# Reading an Interface: A Nanobody Against a PqqD Family Chaperone

## The target and its site

The target is a PqqD family chaperone from lasso peptide biosynthesis in an unclassified *Kitasatospora*; the sequence may be one domain of a larger protein. Proteins of this family typically recognise the leader segment of a precursor peptide.

Target sequence: MTPRVVPHVTLVRESEAAVLLDKKSGKYFRLNRLGADVFELLSAGQSPEEITETLRKRFPAARERIPEDVLRLVEQLRAARIVVDR

The binder is a nanobody, numbered sequentially along the chain shown.

Starting binder sequence: QVQLVESGGGLVQAGGSLRLSCAASGIIVRNYFMAWYRQDPGKQRALVARITSFGYINYDDSVKGRFTISRDNAKNTVHLQMNSLKPEDTAVYYCNAKEINSDDQYWGQGTQVTVSS

Co-folded model of the target and the binder:
């Protein structure tokens, strides 16, 4: 089962960060830079493992931290019901 | 209205290079997933390269190391630099723009790339 963003949530860009828009409720959710990157890569169809690898290449100075940060962010998105397992 | 206009296709000898361009209007390419697809006769369009809104890039395995997708936000264009071309790269290439986490997408008219041996 791979985490997937629910279809009614989209991303609106703000400089280095993003705001998620829930199109059904009209609610907004603020993401920091890493959260915005994770959301975008989930939307592109990457698994958490693929996202981790992608981010380690992009941000090599943070490569030791990235696996835990990705897992934490996916769990936060799941808790907010933005992400579901499918 | 959204328009994607491809250019830069043509006939080239194997081992040669081409640079495809996609000029966009009606959207801002920085805010979209931009991609190049190819279509062989009688087949579905297949992803060749994609660049996300935040600049993450994916390539089909068959073109890695030979093709480079890039985006020029100031000119609102996307490019595909195609090096070391092979006859197998012969296809119609399409520019694609897709909204983040949406099925909504736009297509160009396509540009023919023909690689002779």
């Amino acid at each position: 089962m791979t985490p997937r963003v629910v279809p009614h949530v989209t991303l609106v860009r703000e400089s280095e960060a993003a705001v998620l828009l829930d199109k059904k409720s009209g609610k907004y959710f603020r993401l920091n830079r890493l959260g915005a990157d994770v959301f975008e890569l989930l939307s592109a169809g990457q698994s958490p493992e693929e996202i981790t690898e992608t981010l380690r290449k992009r941000f090599p100075a943070a490569r030791e931290r990235i696996p835990e940060d990705v897992l934490r962010l996916v769990e936060q998105l799941r808790a907010a019901r933005i992400v579901v397992d499918r | 209205q959204v328009q994607l206009v491809e250019s830069g296709g043509g006939l080239v000898q194997a081992g040669g290079s081409l640079r495809l361009s996609c000029a966009a209007s009606g959207i801002i390419v920085r805010n979209y997933f931009m991609a190049w697809y190819r279509q062989d006769p009688g087949k579905q369009r297949a992803l060749v390269a994609r660049i996300t809104s935040f600049g993450y890039i994916n390539y089909d395995d068959s073109v890695k190391g030979r093709f480079t997708i890039s985006r020029d936000n100031a000119k609102n264009t996307v490019h595909l630099q195609m090096n070391s071309l092979k006859p197998e790269d012969t296809a119609v290439y399409y520019c694609n723009a897709k909204e983040i986490n949406s099925d909504d997408q736009y297509w160009g008219q396509g540009t023919q790339v023909t690689v002779s041996s």

The target's site combines strands, loops and helices. Val5, Val9, Thr10, Leu11 and Arg13 lie on strands, with Pro7 and Lys23 in loops. Helices supply Arg33, Ala36, Asp37, Glu40, Leu41, Ser43 and Ala44, then Thr54, Leu55 and Arg58. Greasy patches thus sit beside charges of both signs.

Both the structures and the changes in binding described here are a computational model's predictions, not observations, and whether any of these designs really binds is unknown. A replacement enters the template only if its mutant is predicted to do better. Try to guess each outcome before reading on.

## The aromatic face: Phe33, Phe54 and Tyr56

The first mutant carries p.Phe33Val + p.Gly55Val + p.Tyr56Ser. In the template, binder Phe33 (CDR1) packs against target Glu40 and Ala44. Tyr56 (CDR2) hydrogen-bonds to Asp37 and covers Leu41, Thr54, Leu55 and Arg58, while Gly55 only grazes Glu40. For binding to the target, the trio is predicted to be harmful. The model gives no reliable placement for the mutant, so its new contacts cannot be read. Losing two aromatic rings at once probably costs packing, though the three effects cannot be separated.

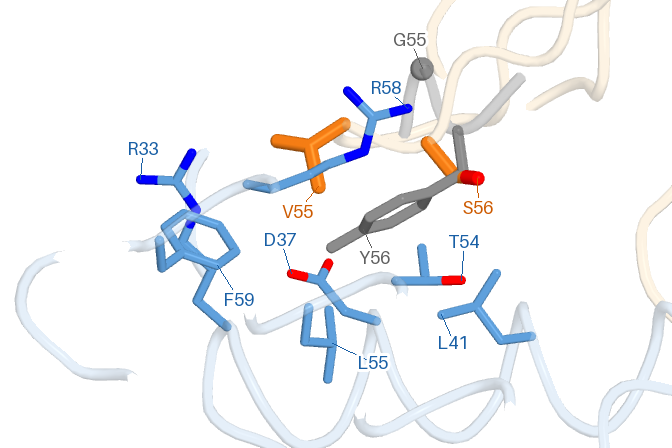
The binder's p.Tyr56Ser and p.Gly55Val, old side chains gray and new ones orange, near target residues Asp37, Leu41, Leu55 and Arg58 in blue. Each close-up shows one of several predicted models, with close polar atoms joined by dashes; the text follows the consensus of the predictions, so the two can differ.

Let's talk about p.Phe54Arg + p.Tyr56Asp + p.Asn101Met. Phe54 (CDR2) packs on target Leu11, Arg13, Ala36 and Glu40, and its backbone hydrogen-bonds to Glu40. Tyr56 has the contacts just described. Asn101 (CDR3) touches Val5, and its side chain hydrogen-bonds to the backbone of Val6 and Val9. The combination is predicted to hurt binding to the target. Again the pose is uncertain. One plausible contributor is Asp56, which would bring a negative charge towards the target's Asp37.

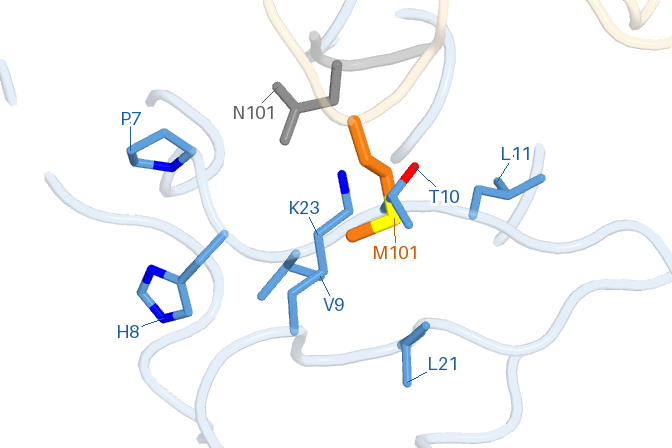
The binder's p.Asn101Met, laid onto the earlier design's pose, near target residues Val9, Thr10 and Leu11.

The next mutant joins p.Asn31Trp + p.Phe54Leu + p.Tyr56Pro. Asn31 (CDR1) makes only slight contact with target Arg13; Phe54 and Tyr56 are the two large CDR2 contacts already met. The sequence containing these replacements is predicted to bind the target more loosely. No dependable new contacts emerge. Leu54 stays greasy but, like Pro56, lacks an aromatic ring, which may matter here; the new Trp31 could equally be at fault.

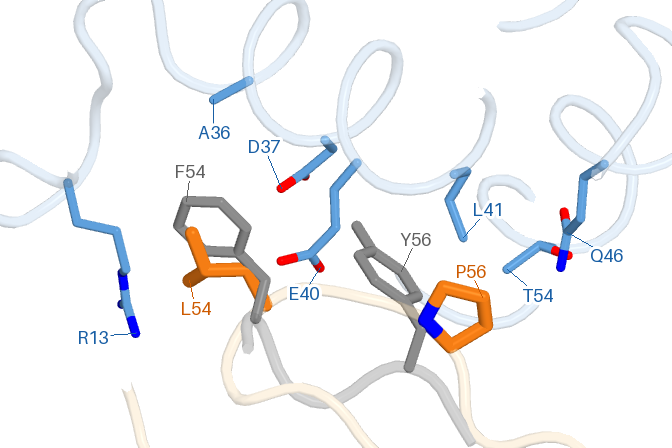
The binder's p.Phe54Leu and p.Tyr56Pro, laid onto the earlier design's pose, near target residues Arg13, Asp37, Glu40 and Leu41.

## The Arg13 edge

Now a single replacement, p.Arg30Ser. Binder Arg30 (CDR1) packs on target Arg13 even though the two carry like charges. According to the prediction, p.Arg30Ser makes the binder about as good at holding the target as before, so the template keeps its arginine. Ser30 now only brushes Arg13. Elsewhere, binder Glu99 forms a salt bridge with Lys23 and Ile100 reaches Phe39. Perhaps relief from the like charge offsets the lost packing.

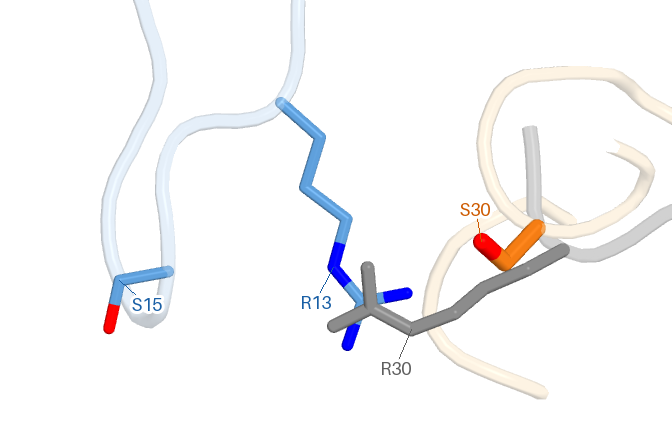
The binder's p.Arg30Ser near target residues Arg13 and Ser15.

The following mutant has p.Phe33Ser + p.Arg50Ile + p.Phe54Arg. Phe33 packs on target Glu40 and Ala44, Arg50 (CDR2) uses its side chain to hydrogen-bond to the backbone of Ala44, and Phe54 fills the space around Leu11, Arg13, Ala36 and Glu40. Following these changes, this binder is expected to bind the target more weakly. Its altered contacts cannot be trusted. The likeliest common thread is the loss of both phenylalanine rings, but the contribution of Arg50 is unresolved.

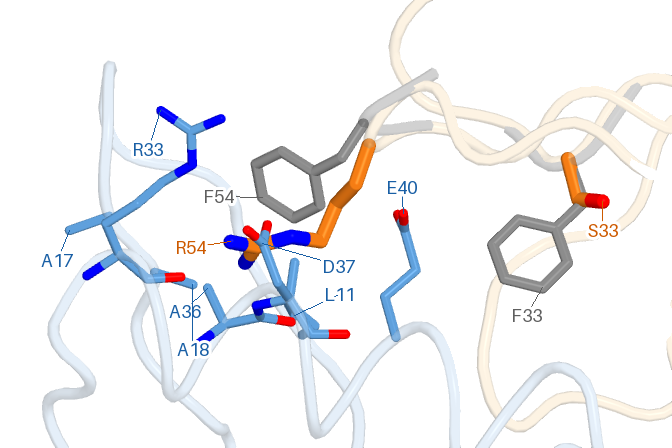
The binder's p.Phe54Arg and p.Phe33Ser, laid onto the earlier design's pose, near target residues Arg13, Arg33, Ala36 and Glu40.

## The CDR3 tip

Consider p.Asn101Pro alone. Asn101 packs on target Val5, and its side chain hydrogen-bonds to the backbone of Val6 and Val9. Grafting p.Asn101Pro onto the template is predicted to loosen its grip on the target. The mutant's pose is not dependable, but proline's side chain has no polar group with which to replace those hydrogen bonds, a reasonable explanation for the loss.

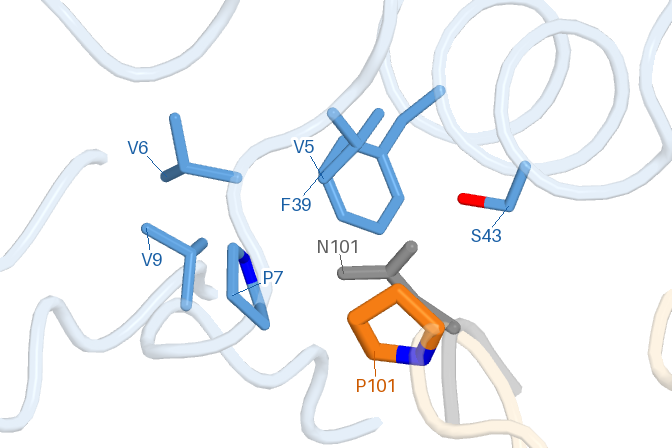
The binder's p.Asn101Pro near target residues Val5, Val6, Pro7 and Val9.

Two positions earlier comes p.Glu99Leu. In the template, binder Glu99 has no steady contact with the target. For binding to the target, this replacement is predicted to be strongly beneficial, and Leu99 joins the template. It lightly touches Thr10 and Leu11. Elsewhere, Ser53 gains a hydrogen bond to Glu40 and Phe54 extends to Glu16 and Arg33, while Phe33 loses Ala44 and Asn101 loses Val5. A greasy side chain plausibly suits Leu11 better than a charged one, but such light contact hardly accounts for so large a gain.

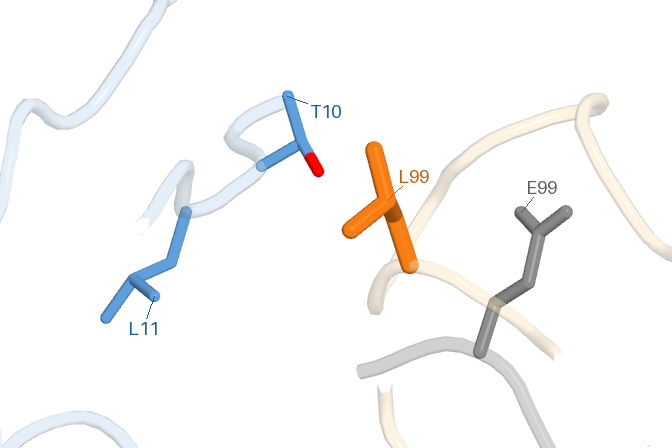
The binder's p.Glu99Leu near target residues Thr10 and Leu11.

## The CDR2 turn: Arg50, Ser53 and Gly55

Let's talk about p.Arg50Gly + p.Ser53Phe + p.Gly55Ser. Arg50 now only skims target Ala44, and Gly55 lightly meets Glu40 and Arg58. Ser53 does more: its backbone hydrogen-bonds to Arg13 and Glu40, its side chain hydrogen-bonds to Glu40, and it packs on Arg13. Together, the replacements are predicted to hurt binding badly. The model cannot place them with confidence. Phe53 is much bulkier than serine and cannot supply its side-chain hydrogen bond, one possible cause among three changes.

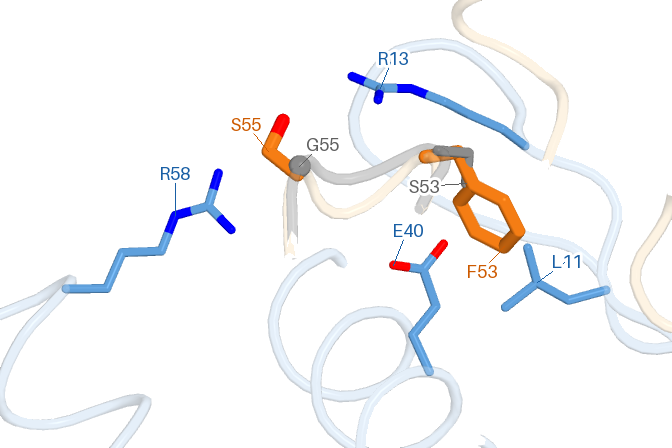
The binder's p.Ser53Phe and p.Gly55Ser, laid onto the earlier design's pose, near target residues Leu11, Arg13, Glu40 and Arg58.

Next, p.Ser53Ile tests the same position by itself, against the same Ser53 contacts. The sequence containing it is predicted to bind the target more loosely. Ile53 keeps the backbone hydrogen bonds to Arg13 and Glu40 and the packing on Arg13, but loses the side-chain hydrogen bond to Glu40. Asn101 also shifts, gaining Val5 but losing Pro7, Val9 and a backbone hydrogen bond to Lys23. The loss of serine's polar group probably contributes.

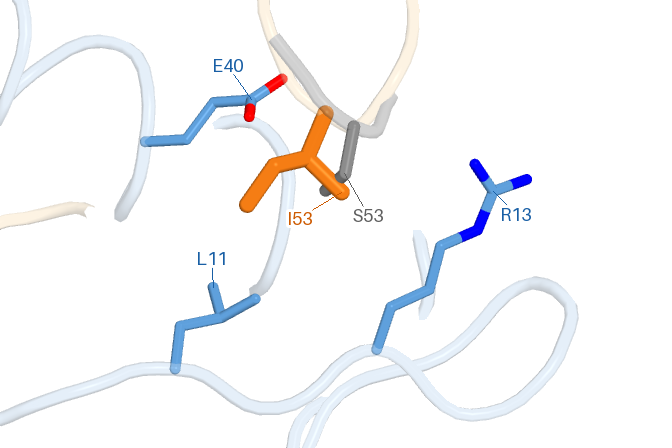
The binder's p.Ser53Ile near target residues Leu11, Arg13 and Glu40.

What of a polar substitute, p.Ser53Asn? It replaces the same serine, with its ties to Arg13 and Glu40. According to the prediction, it makes the binder much worse at holding the target. Asparagine is polar but larger than serine, so polarity alone evidently does not satisfy this position. With no reliable pose, the size of the drop remains unexplained.

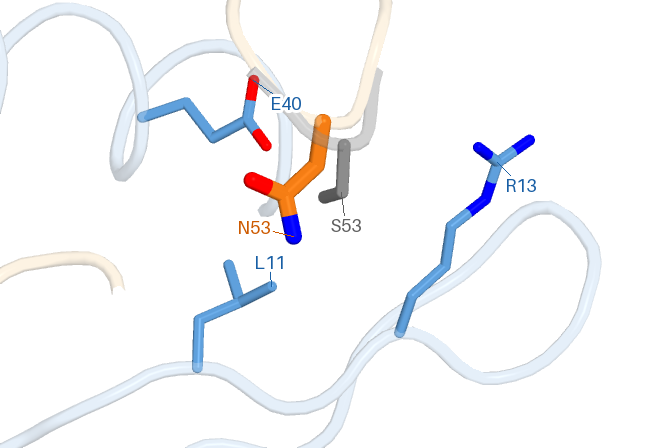
The binder's p.Ser53Asn near target residues Leu11, Arg13 and Glu40.

## CDR2 and CDR3 in combination

The next mutant carries p.Arg50Lys + p.Phe54Trp + p.Ile100Gln. Arg50 barely meets target Ala44. Phe54 packs on Arg13, Glu16, Ala18, Arg33, Ala36 and Glu40, with backbone hydrogen bonds to Glu40 and Arg58. Ile100 packs on Phe39 and Ser43, and its backbone hydrogen-bonds to Thr10. Following this set, the binder is expected to bind the target far more weakly. New contacts are unclear. Trp54 keeps an aromatic ring but is larger than phenylalanine, so size may be a problem, although Gln100 also gives up a greasy side chain.

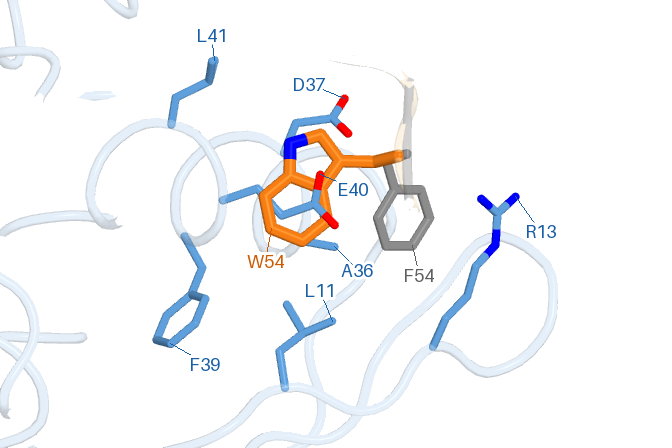
The binder's p.Phe54Trp, laid onto the earlier design's pose, near target residues Arg13, Ala36, Asp37 and Glu40.

Then come p.Arg50Ile + p.Gly55Gln + p.Tyr56Arg. Arg50 and Gly55 make only light contacts; Tyr56 hydrogen-bonds to both Asp37 and Arg58 and packs across Leu41, Thr54 and Leu55. Grafting this trio onto the template is predicted to loosen its grip severely. No settled interface is available for comparison. Arg56 could approach Asp37 with an opposite charge, yet it lacks tyrosine's ring and would also sit near the target's Arg58, a plausible disadvantage.

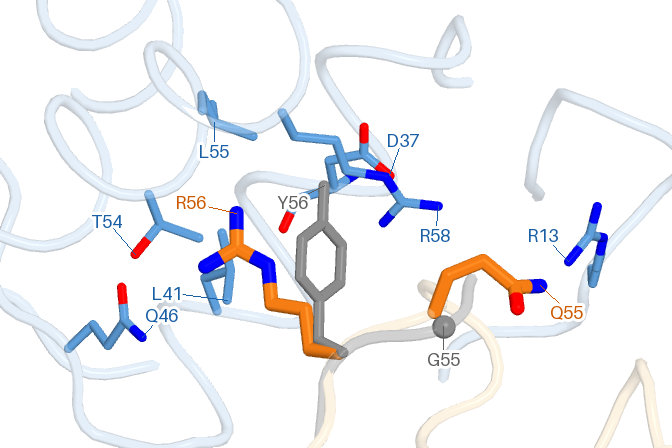
The binder's p.Tyr56Arg and p.Gly55Gln, laid onto the earlier design's pose, near target residues Asp37, Leu41, Leu55 and Arg58.

A subtler change at Tyr56 appears in p.Arg50Gly + p.Ser53Ile + p.Tyr56Phe. The old residues are the lightly placed Arg50, Ser53 with its hydrogen bonds to Glu40, and Tyr56 with its polar links to Asp37 and Arg58. For binding to the target, the set is predicted to be very harmful. The resulting contacts are too uncertain to interpret. Phe56 keeps the ring but drops the hydroxyl, so lost hydrogen bonding may contribute alongside the other two changes.

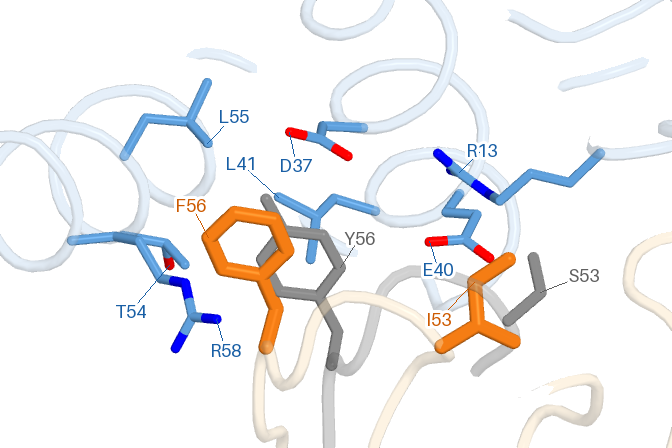
The binder's p.Tyr56Phe and p.Ser53Ile near target residues Arg13, Asp37, Glu40 and Arg58.

Let's talk about p.Ser53Asn + p.Tyr56Met + p.Ile100Tyr. They replace Ser53 beside Arg13 and Glu40, Tyr56 over Asp37 and Leu55, and Ile100 against Phe39 and Ser43. The prediction is a large loss of binding. Asn53 was already strongly unfavorable alone, so it probably accounts for part of the drop; the shares of Met56 and Tyr100 remain unknown.

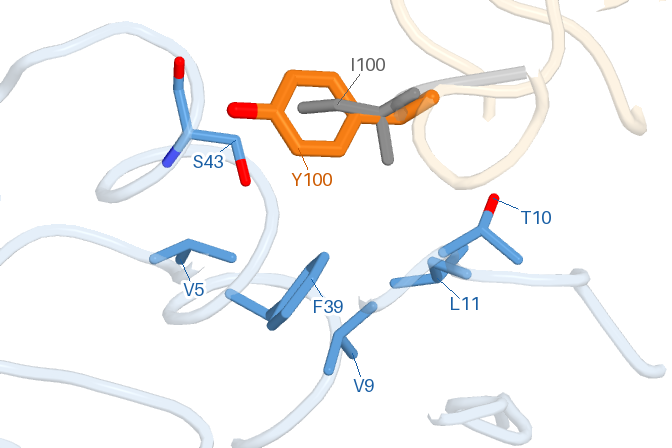
The binder's p.Ile100Tyr, laid onto the earlier design's pose, near target residues Val9, Thr10, Phe39 and Ser43.

Another mutant brings together p.Phe54Ser + p.Leu99Gln + p.Ile100Tyr. Phe54 is the broad contact around Arg13, Ala36 and Glu40; Leu99 lightly touches Thr10 and Leu11; Ile100 packs on Phe39 and Ser43. The sequence containing all three is predicted to bind the target much more loosely. Its pose is unreliable. Ser54 is too small to replace phenylalanine's packing, a likely but not isolated cause.

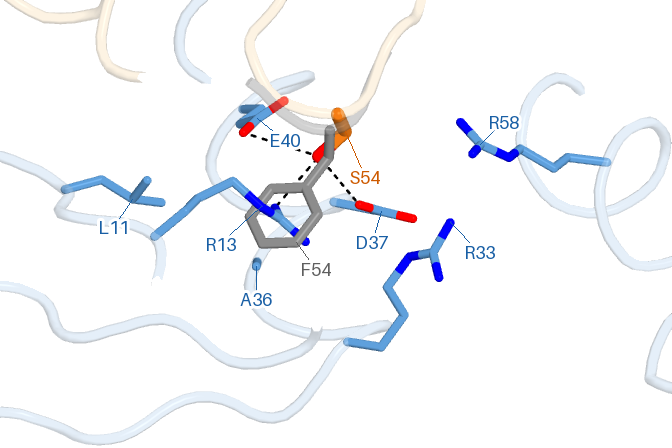
The binder's p.Phe54Ser near target residues Arg13, Arg33, Ala36 and Glu40.

## CDR1 and its neighbours

Return to CDR1 with p.Phe33Trp. In the current template, Phe33 packs only on target Glu40. According to the prediction, this replacement makes the binder better at holding the target, and Trp33 is carried forward. It packs on Glu40, Ser43 and Ala44 and hydrogen-bonds to Glu40. Tryptophan's larger aromatic side chain, which can also hydrogen-bond, offers a natural explanation.

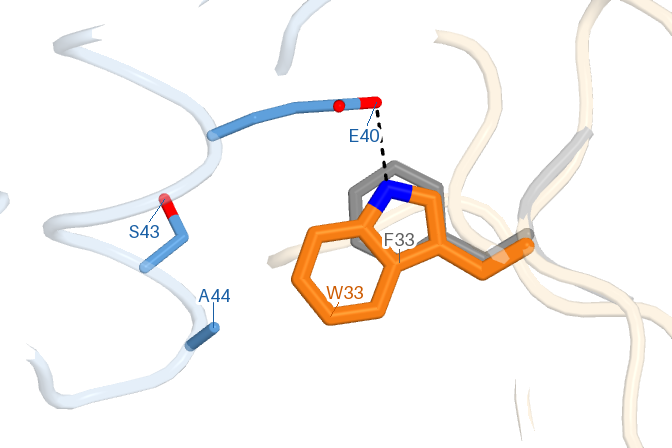
The binder's p.Phe33Trp near target residues Glu40, Ser43 and Ala44.

On this template, p.Ile28Thr + p.Ser53Ile + p.Asn58Ser are combined. Ile28 and Asn58 have no steady target contacts; Ser53 hydrogen-bonds to Glu40 through its side chain and to Arg13 and Glu40 through its backbone. Following the three replacements, this binder is predicted to bind the target more strongly, and all three enter the template. Ile53 keeps the backbone bonds and packs on Arg13. Arg30 gains a backbone hydrogen bond to Arg13, Asn31 packs there too, and Phe54 reaches Ala17, while Asn101 loses Thr10. Ile53 was unfavorable alone before Trp33 arrived, so its setting may matter, but the gain cannot be assigned to any one change.

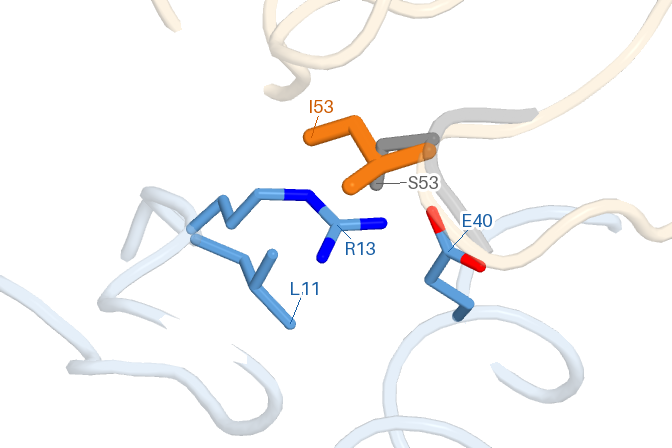
The binder's p.Ser53Ile near target residues Leu11, Arg13 and Glu40.

Next is p.Asn31Arg, replacing the asparagine that now packs on target Arg13. Grafting it onto the template is predicted to loosen its grip on the target. Arg31 barely meets Arg13, and Arg30 loses its backbone hydrogen bond there. Phe54 exchanges Ala17 for Leu11, and Ile100 gains Phe39. Another positive charge beside Arg13 is probably unwelcome.

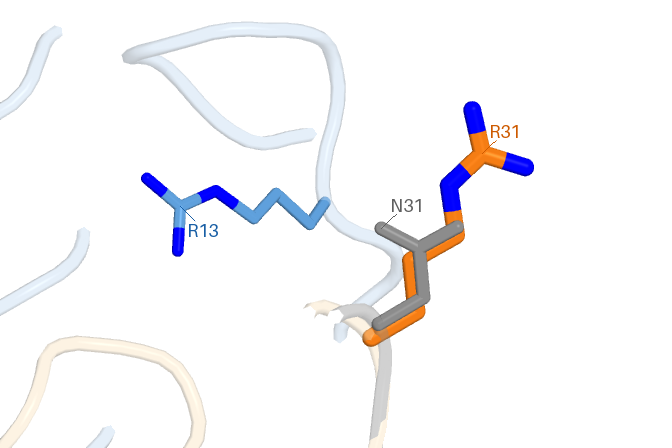
The binder's p.Asn31Arg near target residue Arg13.

Finally, p.Arg30Gln revisits the Arg13 edge. Arg30 now packs on Arg13, hydrogen-bonds to it through its backbone and forms a salt bridge with Glu16. For binding to the target, the replacement is predicted to be harmful. Gln30 still packs on Arg13 but loses the backbone hydrogen bond and the salt bridge. Phe54 also loses Ala17, while Ile100 gains Phe39. An uncharged glutamine cannot replace arginine's ionic link to Glu16, which may explain why this position matters more now than it did in the starting template.

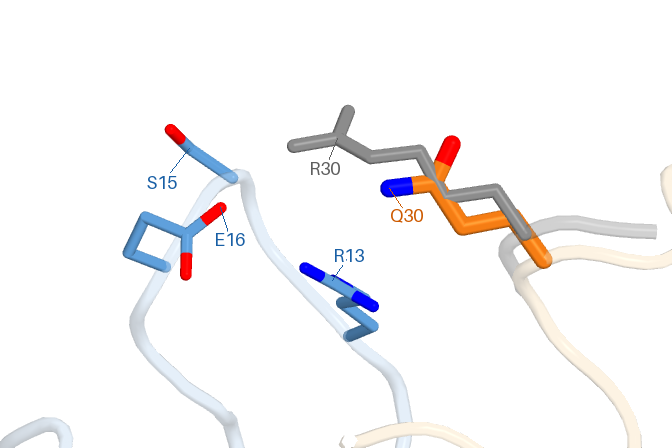
The binder's p.Arg30Gln near target residues Arg13, Ser15 and Glu16.

The best predicted design is therefore the template carrying p.Ile28Thr + p.Phe33Trp + p.Ser53Ile + p.Asn58Ser + p.Glu99Leu, modelled as a far stronger binder than the start.

Final binder sequence: QVQLVESGGGLVQAGGSLRLSCAASGITVRNYWMAWYRQDPGKQRALVARITIFGYISYDDSVKGRFTISRDNAKNTVHLQMNSLKPEDTAVYYCNAKLINSDDQYWGQGTQVTVSS

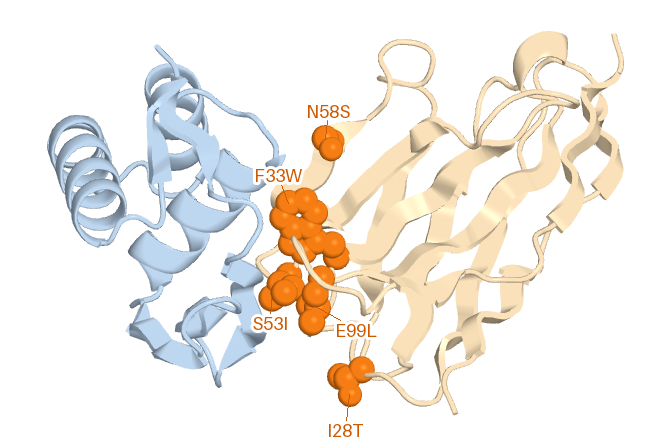
The whole final complex, with the target pale blue, the binder pale orange, and the side chains that differ from the start as orange spheres.

## What this target wants from a binder

The predictions favor a broad aromatic surface against the target's helices. Position 33 favors tryptophan, which packs around Glu40, Ser43 and Ala44 and hydrogen-bonds to Glu40. Phenylalanine at 54 and tyrosine at 56 appear well suited to their places: every mutant that changed either did worse, though always in company with other replacements. At 56, the ring and hydroxyl together seem the safest choice.

Near target Arg13, the predictions favor keeping Asn31 and avoiding an added positive charge there. Arg30 is worth keeping once it pairs with Glu16, although serine was nearly neutral in the starting template. Position 53 depends on its setting: isoleucine fits the final combination, while asparagine looks poor.

In CDR3, leucine is favored over glutamate at 99, and Asn101 should keep its side-chain hydrogen bonds to the target's backbone; proline there is unfavorable. Ile100 is best left greasy, and Arg50 and Gly55 left alone, but those three lessons are tentative because their replacements were never tested singly.